# A nanobody against an ASCH domain-containing protein

The surface covered by this nanobody combined a largely hydrophobic helix, an aromatic loop and several basic side chains. It belonged to the target, an ASCH domain-containing protein from Armatimonadota. Structures and binding outcomes here were all computed, and none was checked by experiment.

Target sequence: MAKKTWAQKMESGGDPEIETAAKDFSWVKAGTRILILNPRIVRDRVAKLGVGEFKTPAELREEWAGEYGADMTCPLTVGIFLRIVSEAAWDEHLAGAPLDSVTPFWRVVDPKSPLAKKLRCGQEFLAEMRAREAA

Starting nanobody: EVQLVESGGGLVQPGGSLRLSCAASDYTDFIIEMGWYRQAPGKGREFVAAIDWLDKTYYADSVKGRFTISRDNSKNTVYLQMNSLRAEDTAVYYCAARDVRRGLRTYWGQGTQVTVSS

Predicted complex (target, then binder):
Amino acid sequence: MAKKTWAQKMESGGDPEIETAAKDFSWVKAGTRILILNPRIVRDRVAKLGVGEFKTPAELREEWAGEYGADMTCPLTVGIFLRIVSEAAWDEHLAGAPLDSVTPFWRVVDPKSPLAKKLRCGQEFLAEMRAREAA
Amino acid sequence: EVQLVESGGGLVQPGGSLRLSCAASDYTDFIIEMGWYRQAPGKGREFVAAIDWLDKTYYADSVKGRFTISRDNSKNTVYLQMNSLRAEDTAVYYCAARDVRRGLRTYWGQGTQVTVSS
Repeated sequence: MAKKTWAQKMESGGDPEIETAAKDFSWVKAGTRILILNPRIVRDRVAKLGVGEFKTPAELREEWAGEYGADMTCPLTVGIFLRIVSEAAWDEHLAGAPLDSVTPFWRVVDPKSPLAKKLRCGQEFLAEMRAREAA
Repeated sequence: EVQLVESGGGLVQPGGSLRLSCAASDYTDFIIEMGWYRQAPGKGREFVAAIDWLDKTYYADSVKGRFTISRDNSKNTVYLQMNSLRAEDTAVYYCAARDVRRGLRTYWGQGTQVTVSS
């Protein structure tokens, strides 16, 4: 099976939806209204962060839940979508795009987070960009 | 579409062990969680254990300390090691995967029977 590129993965998902949690998983109480986004919305929201403007995924999920009228935004899907957004931006950079022209995922991804361990850019890149922007 | 194939069920005496396996047809970067659920006759399906794409594990209180979920190096196969089995663990065990390619979707295996009986 052919492996999809990160740019192709950016096209996944559907329109935003709010799903009422069943009893299927232990990480969420049944009845909770959970926002499910897609990689493109996450990209667009991350792209609005300016130099030195840092937000955690938890902060973003809270903002998005409020914006869409849900109880929460699904943390696992946001994590995967952030990975897709980050890796697509990294591919653009590796292809020659300047860092100031790609989605600024380092403003959301903490170098010490579990997500950072999944990113090809590495922990040092994340720490360096965040330190540079915090100065 | 994710297809899941369970194996490893069977008949075992109380206190015994079984190891369930679940092979995914295609493990992708869109599967956020794989796990195990069980359904005893006349009861609803209940959560047993899960492992997420960041390798964090989750267990129902009723199985903590007795069951261990794990994943092989290829990430295509999830295992449930069931130790110290009790009669109340008797159920059909279903593998589940949550996928986000088309919104949030849950895919289920066909189920494998676990019977704990003396």

Residues are numbered sequentially along each chain, without an antibody numbering scheme. The binder's CDR1, CDR2 and CDR3 loops gathered around the target helix carrying L76, T77, I80 and R83, while its framework lay against the target loop at F25 and S26. Each substitution was made in the running best, initially the starting nanobody.

## Design 1: D29L

Probably, D29L in CDR1 left the binder holding the target far less tightly, and it was discarded. The aspartate had packed against target W6 and formed salt bridges with K9 and R83. Leucine only touched K9. A neutral side chain cannot pair with these positive charges, which likely explained the loss.

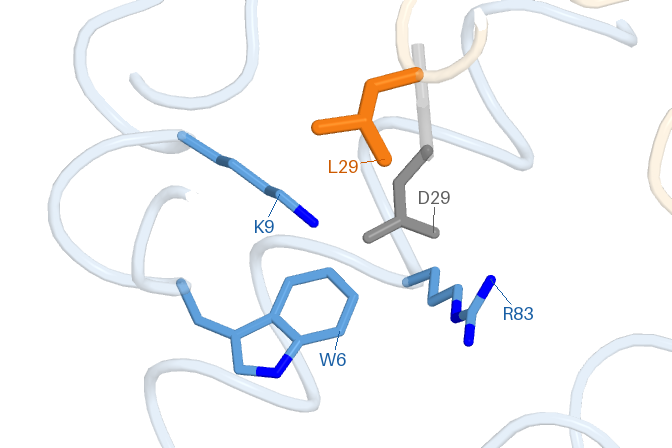
D29L beside target W6, K9 and R83, with the old side chain gray, the new one orange and target residues blue. In every panel, a dashed line is a polar contact in that particular model; the text follows the consensus of the predictions, so the two can differ.

## Design 2: W53Y

W53Y in CDR2 made predicted binding weaker, so tryptophan stayed. Its broad ring had rested on target G79, I80, R83 and L115. Tyrosine made backbone hydrogen bonds with target L76 and I80 but no longer reached R83 or L115, and binder D29 lost its salt bridge to R83. The new polar contacts apparently did not repay these losses.

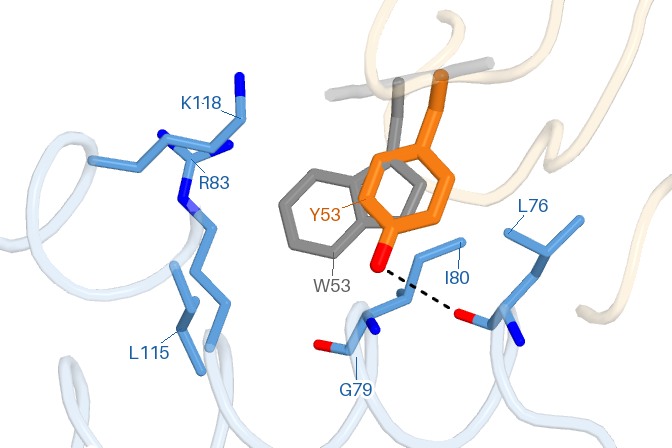
W53Y with target L76, G79, I80, R83, L115 and K118.

## Design 3: I32A

The I32A variant, altered in CDR1, looked like a better binder in the prediction and became the running best. Isoleucine had touched target L76, T77 and I80; alanine gave up only T77. Binder E33 now reached L76 in place of D52, and binder V100 reached I80. The smaller side chain may have let its neighbors settle against the helix.

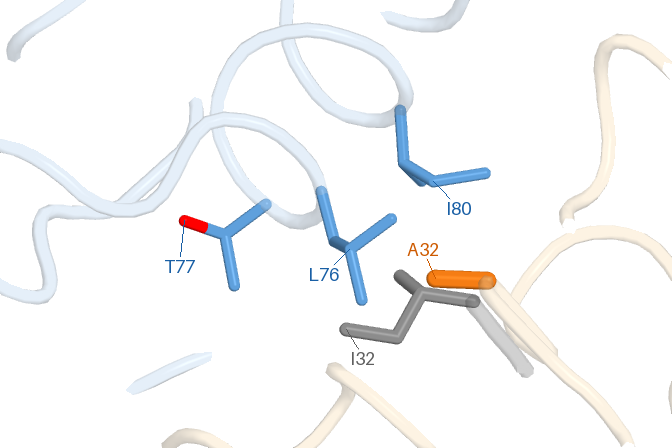
I32A with target L76, T77 and I80.

## Design 4: A32L

A32L probably loosened binding greatly, and alanine was retained. Leucine regained target T77 alongside L76 and I80, and binder W53 and L104 picked up hydrogen bonds. However, binder D29 lost its salt bridge to R83, E33 its hydrogen bond to S26, and W53 its contact with L115. Bulk here seemed to displace the surrounding interactions.

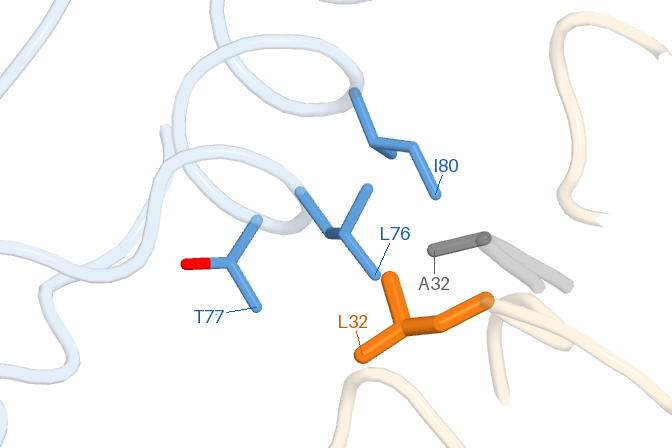
A32L with target L76, T77 and I80.

## Design 5: E33I

E33I, at the end of CDR1, made little difference to predicted binding and was not adopted. Glutamate had hydrogen-bonded to target S26 and packed against L76. Isoleucine traded that bond for contact with target W27, while binder Y37 gained a hydrogen bond to the backbone of D24 and binder A32 lost I80. Gains and losses appeared to cancel.

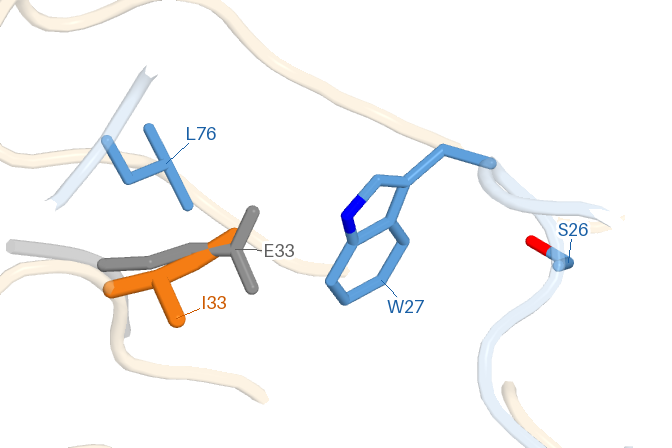
E33I with target S26, W27 and L76.

## Design 6: I31V

The I31V variant looked like a better binder in the model and joined I32A in the running best. This CDR1 isoleucine had only grazed target I80, and valine, shorter by one carbon, made no lasting contact with the target. The contacts did not explain the improvement.

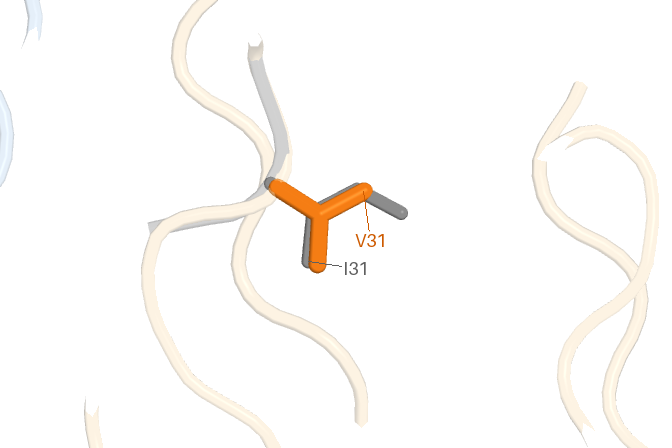
I31V, with no target residue close enough to be drawn.

## Design 7: E33K

Probably, E33K left the binder much less tightly bound, and it was rejected. In the running best, glutamate hydrogen-bonded to target S26 and W27 and touched L76. Lysine, which cannot accept hydrogen bonds through its charged tip, held none of these. Binder Y37 and F47 also lost F25 and S26, and A32 lost I80. A new salt bridge from binder D55 to target K118 evidently did not compensate.

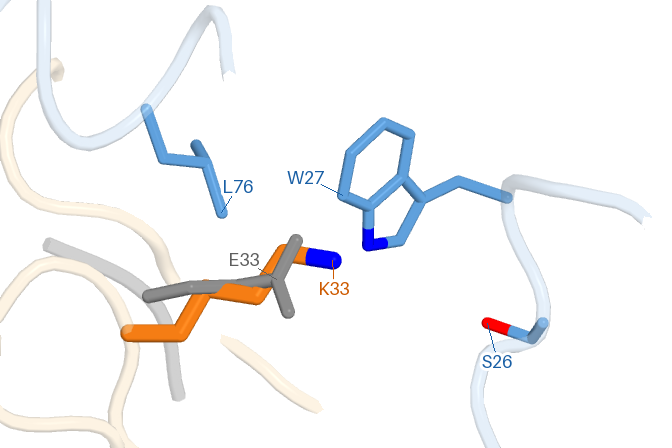
E33K with target S26, W27 and L76.

## Design 8: E33F

E33F made computed binding far weaker, so glutamate remained. Phenylalanine kept target L76 but gave up the hydrogen bonds to S26 and W27. Binder A32, Y37 and L104 lost I80, F25 and W27, respectively. Because isoleucine had been tolerated, lost polarity was probably not the whole cause; the rigid ring may have fitted poorly.

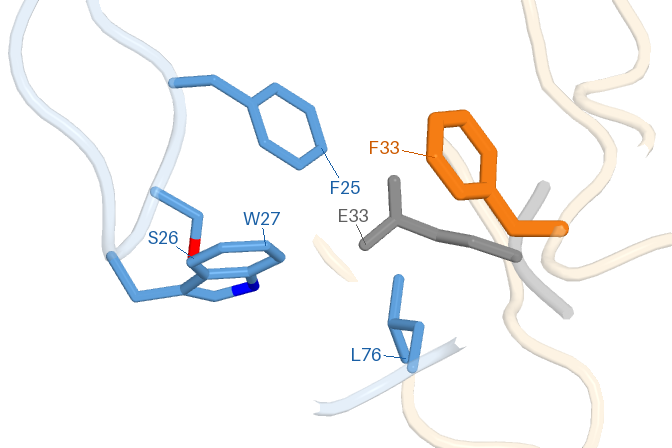
E33F with target F25, S26, W27 and L76.

## Design 9: W53K

The W53K variant looked like a far worse binder in the prediction and was dropped. Tryptophan had bridged target G79, I80 and R83 on one helix and L115 and K118 on another. With lysine, the complex could not be modelled reliably. Plausibly, a thin, positive chain could not replace the broad ring and was repelled by R83 and K118.

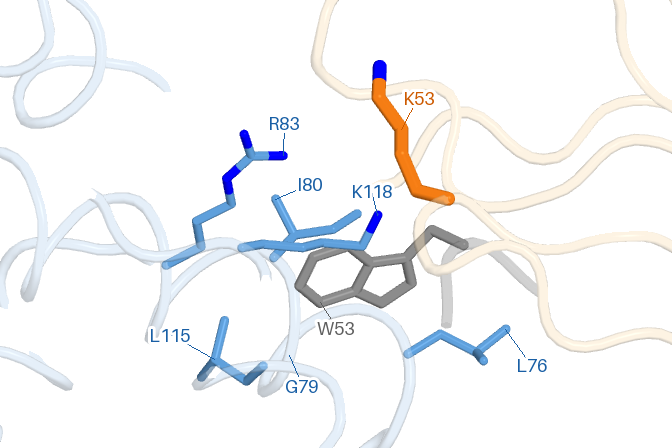
W53K with target L76, G79, I80, R83, L115 and K118.

## Design 10: L54E

L54E in CDR2 probably reduced the binder's grip, and leucine was kept. It had packed against target P114 and K118, whereas glutamate touched only P114 and formed no salt bridge with the lysine. Binder W53 gained a hydrogen bond to K118 but lost R83, and Y37 lost F25. Nonpolar packing seemed more useful here than an opposite charge.

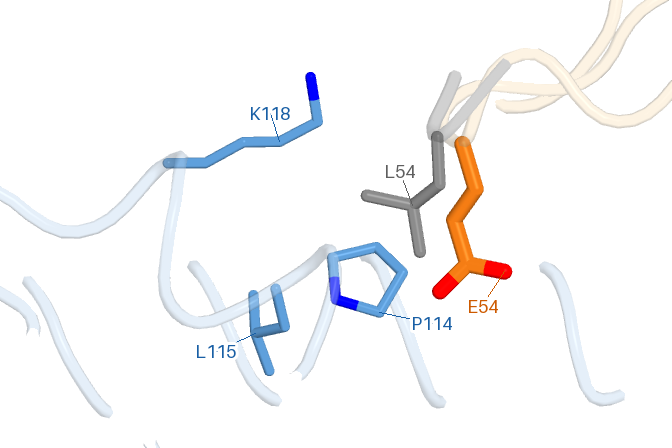
L54E with target P114, L115 and K118.

## Design 11: D29Y

D29Y made predicted binding weaker and was not carried forward. Tyrosine packed against target W6, I80, R83 and I84 and hydrogen-bonded to the backbone of I80, but the aspartate's salt bridges to K9 and R83 were gone. As with leucine, the result suggested that packing could not replace the negative charge.

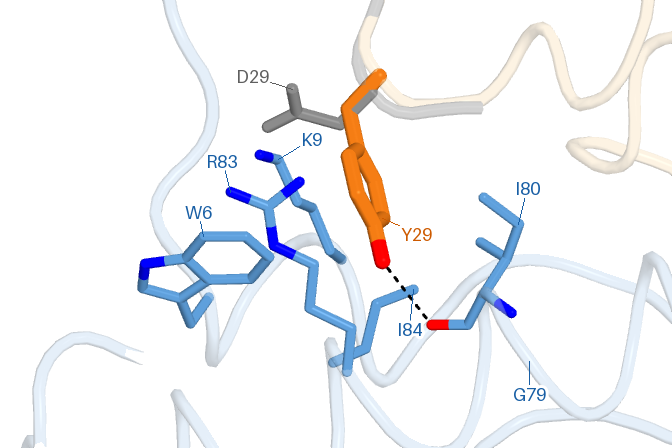
D29Y with target W6, K9, I80, R83 and I84.

## Design 12: A32E

The A32E variant looked, by computation, like a much poorer binder than the running best, which kept alanine. That small side chain had sat against target L76 and I80; glutamate yielded no trustworthy binding arrangement. It presumably brought both excess bulk and an unpaired charge into a tight, hydrophobic spot.

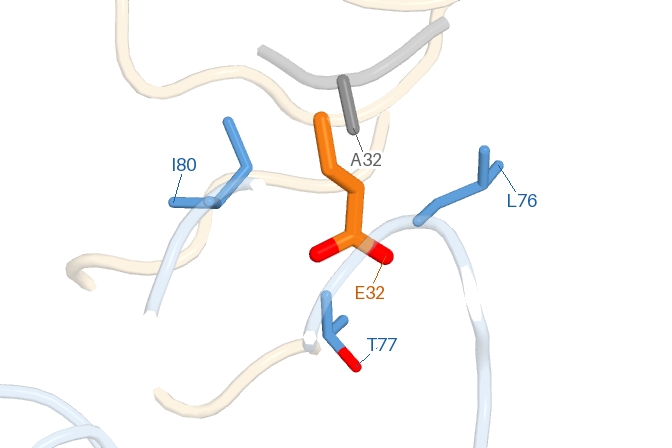
A32E with target L76, T77 and I80.

## Design 13: R101Y

Probably, R101Y in CDR3 left the binder holding the target more tightly, and it entered the running best. Arginine had contributed only a backbone-to-backbone hydrogen bond with target G13. Tyrosine preserved it and added packing against K4 and S12. An uncharged ring can lie along a lysine's hydrocarbon stem without repulsion, which may explain the gain.

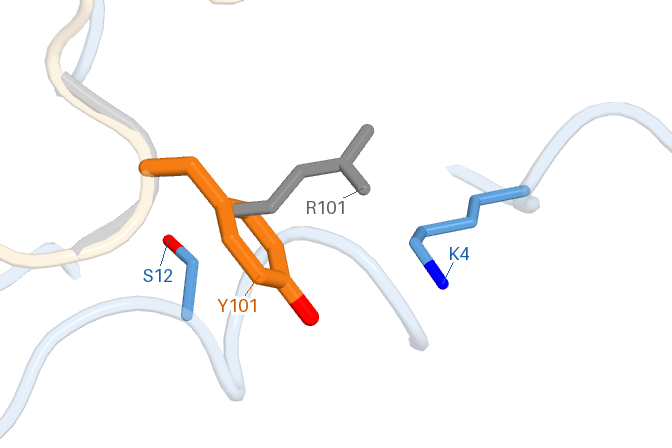
R101Y with target K4 and S12.

## Design 14: T106K

T106K in CDR3 made modelled binding much weaker, so threonine stayed. It had made no persistent target contact, whereas lysine reached F25. Meanwhile, binder F30 lost S12, A32 lost I80 and W53 lost K118. Losses so widely spread suggested that the longer side chain shifted the whole binder.

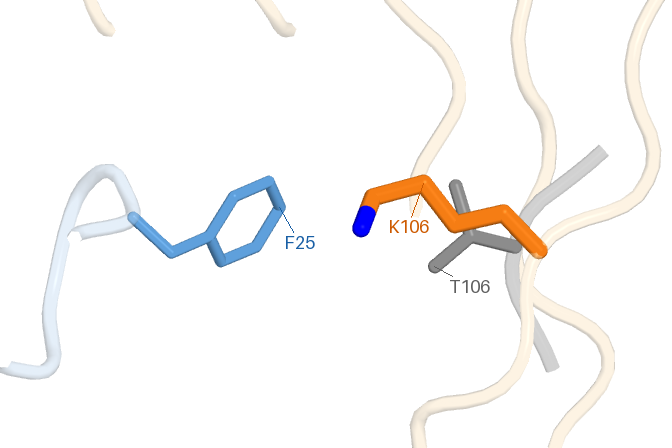
T106K with target F25.

## Design 15: E33L

The E33L variant looked like a far worse binder in the model and was set aside. Leucine kept target L76 but lost glutamate's hydrogen bond to S26, without reaching W27 as isoleucine had. Binder D52 gained L76, but A32 lost I80, and both Y37 and R98 lost F25. Shape may have distinguished the two isomers, although isoleucine had been tested in an earlier background.

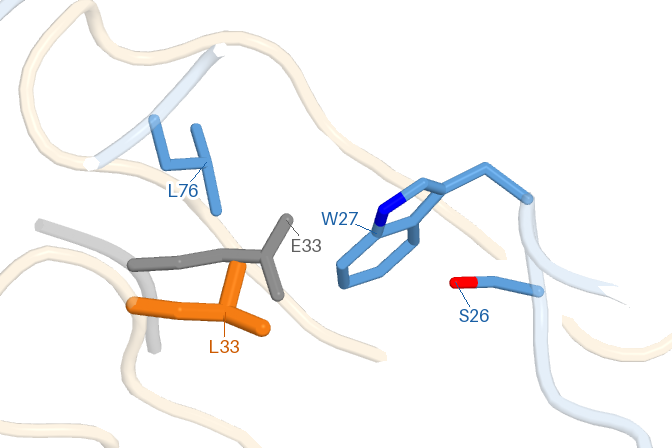
E33L with target S26, W27 and L76.

## The resulting nanobody

The best design overall was design 13, combining I31V, I32A and R101Y. It was predicted to bind far better than the starting nanobody, and its interface was modelled with confidence.

Final sequence: EVQLVESGGGLVQPGGSLRLSCAASDYTDFVAEMGWYRQAPGKGREFVAAIDWLDKTYYADSVKGRFTISRDNSKNTVYLQMNSLRAEDTAVYYCAARDVYRGLRTYWGQGTQVTVSS

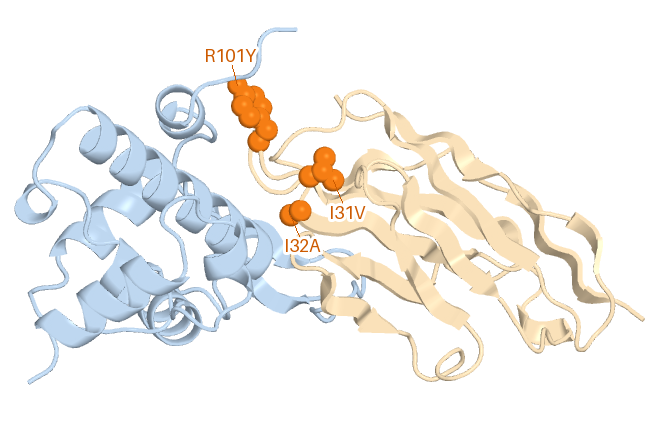
The whole final complex, with the target pale blue, the binder pale orange and side chains that differ from the start as orange spheres.

## What the target favored

The predictions favored an acidic residue at binder position 29, near target K9 and R83, though only the K9 salt bridge appeared in the final model. They favored tiny alanine at 32 against L76 and I80, tryptophan at 53 between the helices, and leucine at 54 over P114 and K118. Tyrosine suited position 101 beside K4 and S12, and valine was preferred at 31 for unclear reasons.

Position 33 accepted glutamate or isoleucine, while lysine, phenylalanine and leucine all fared badly and all cost binder Y37 its contact with target F25. Binder F30, Y37, F47, Y58, R98, V100 and L104 also supported the interface but were never varied.

The predictions argued against neutralizing position 29, enlarging 32, shrinking the ring at 53, placing glutamate at 54, or introducing lysine at 33, 53 or 106. An added contact was a poor bargain when it came with the loss of established ones elsewhere.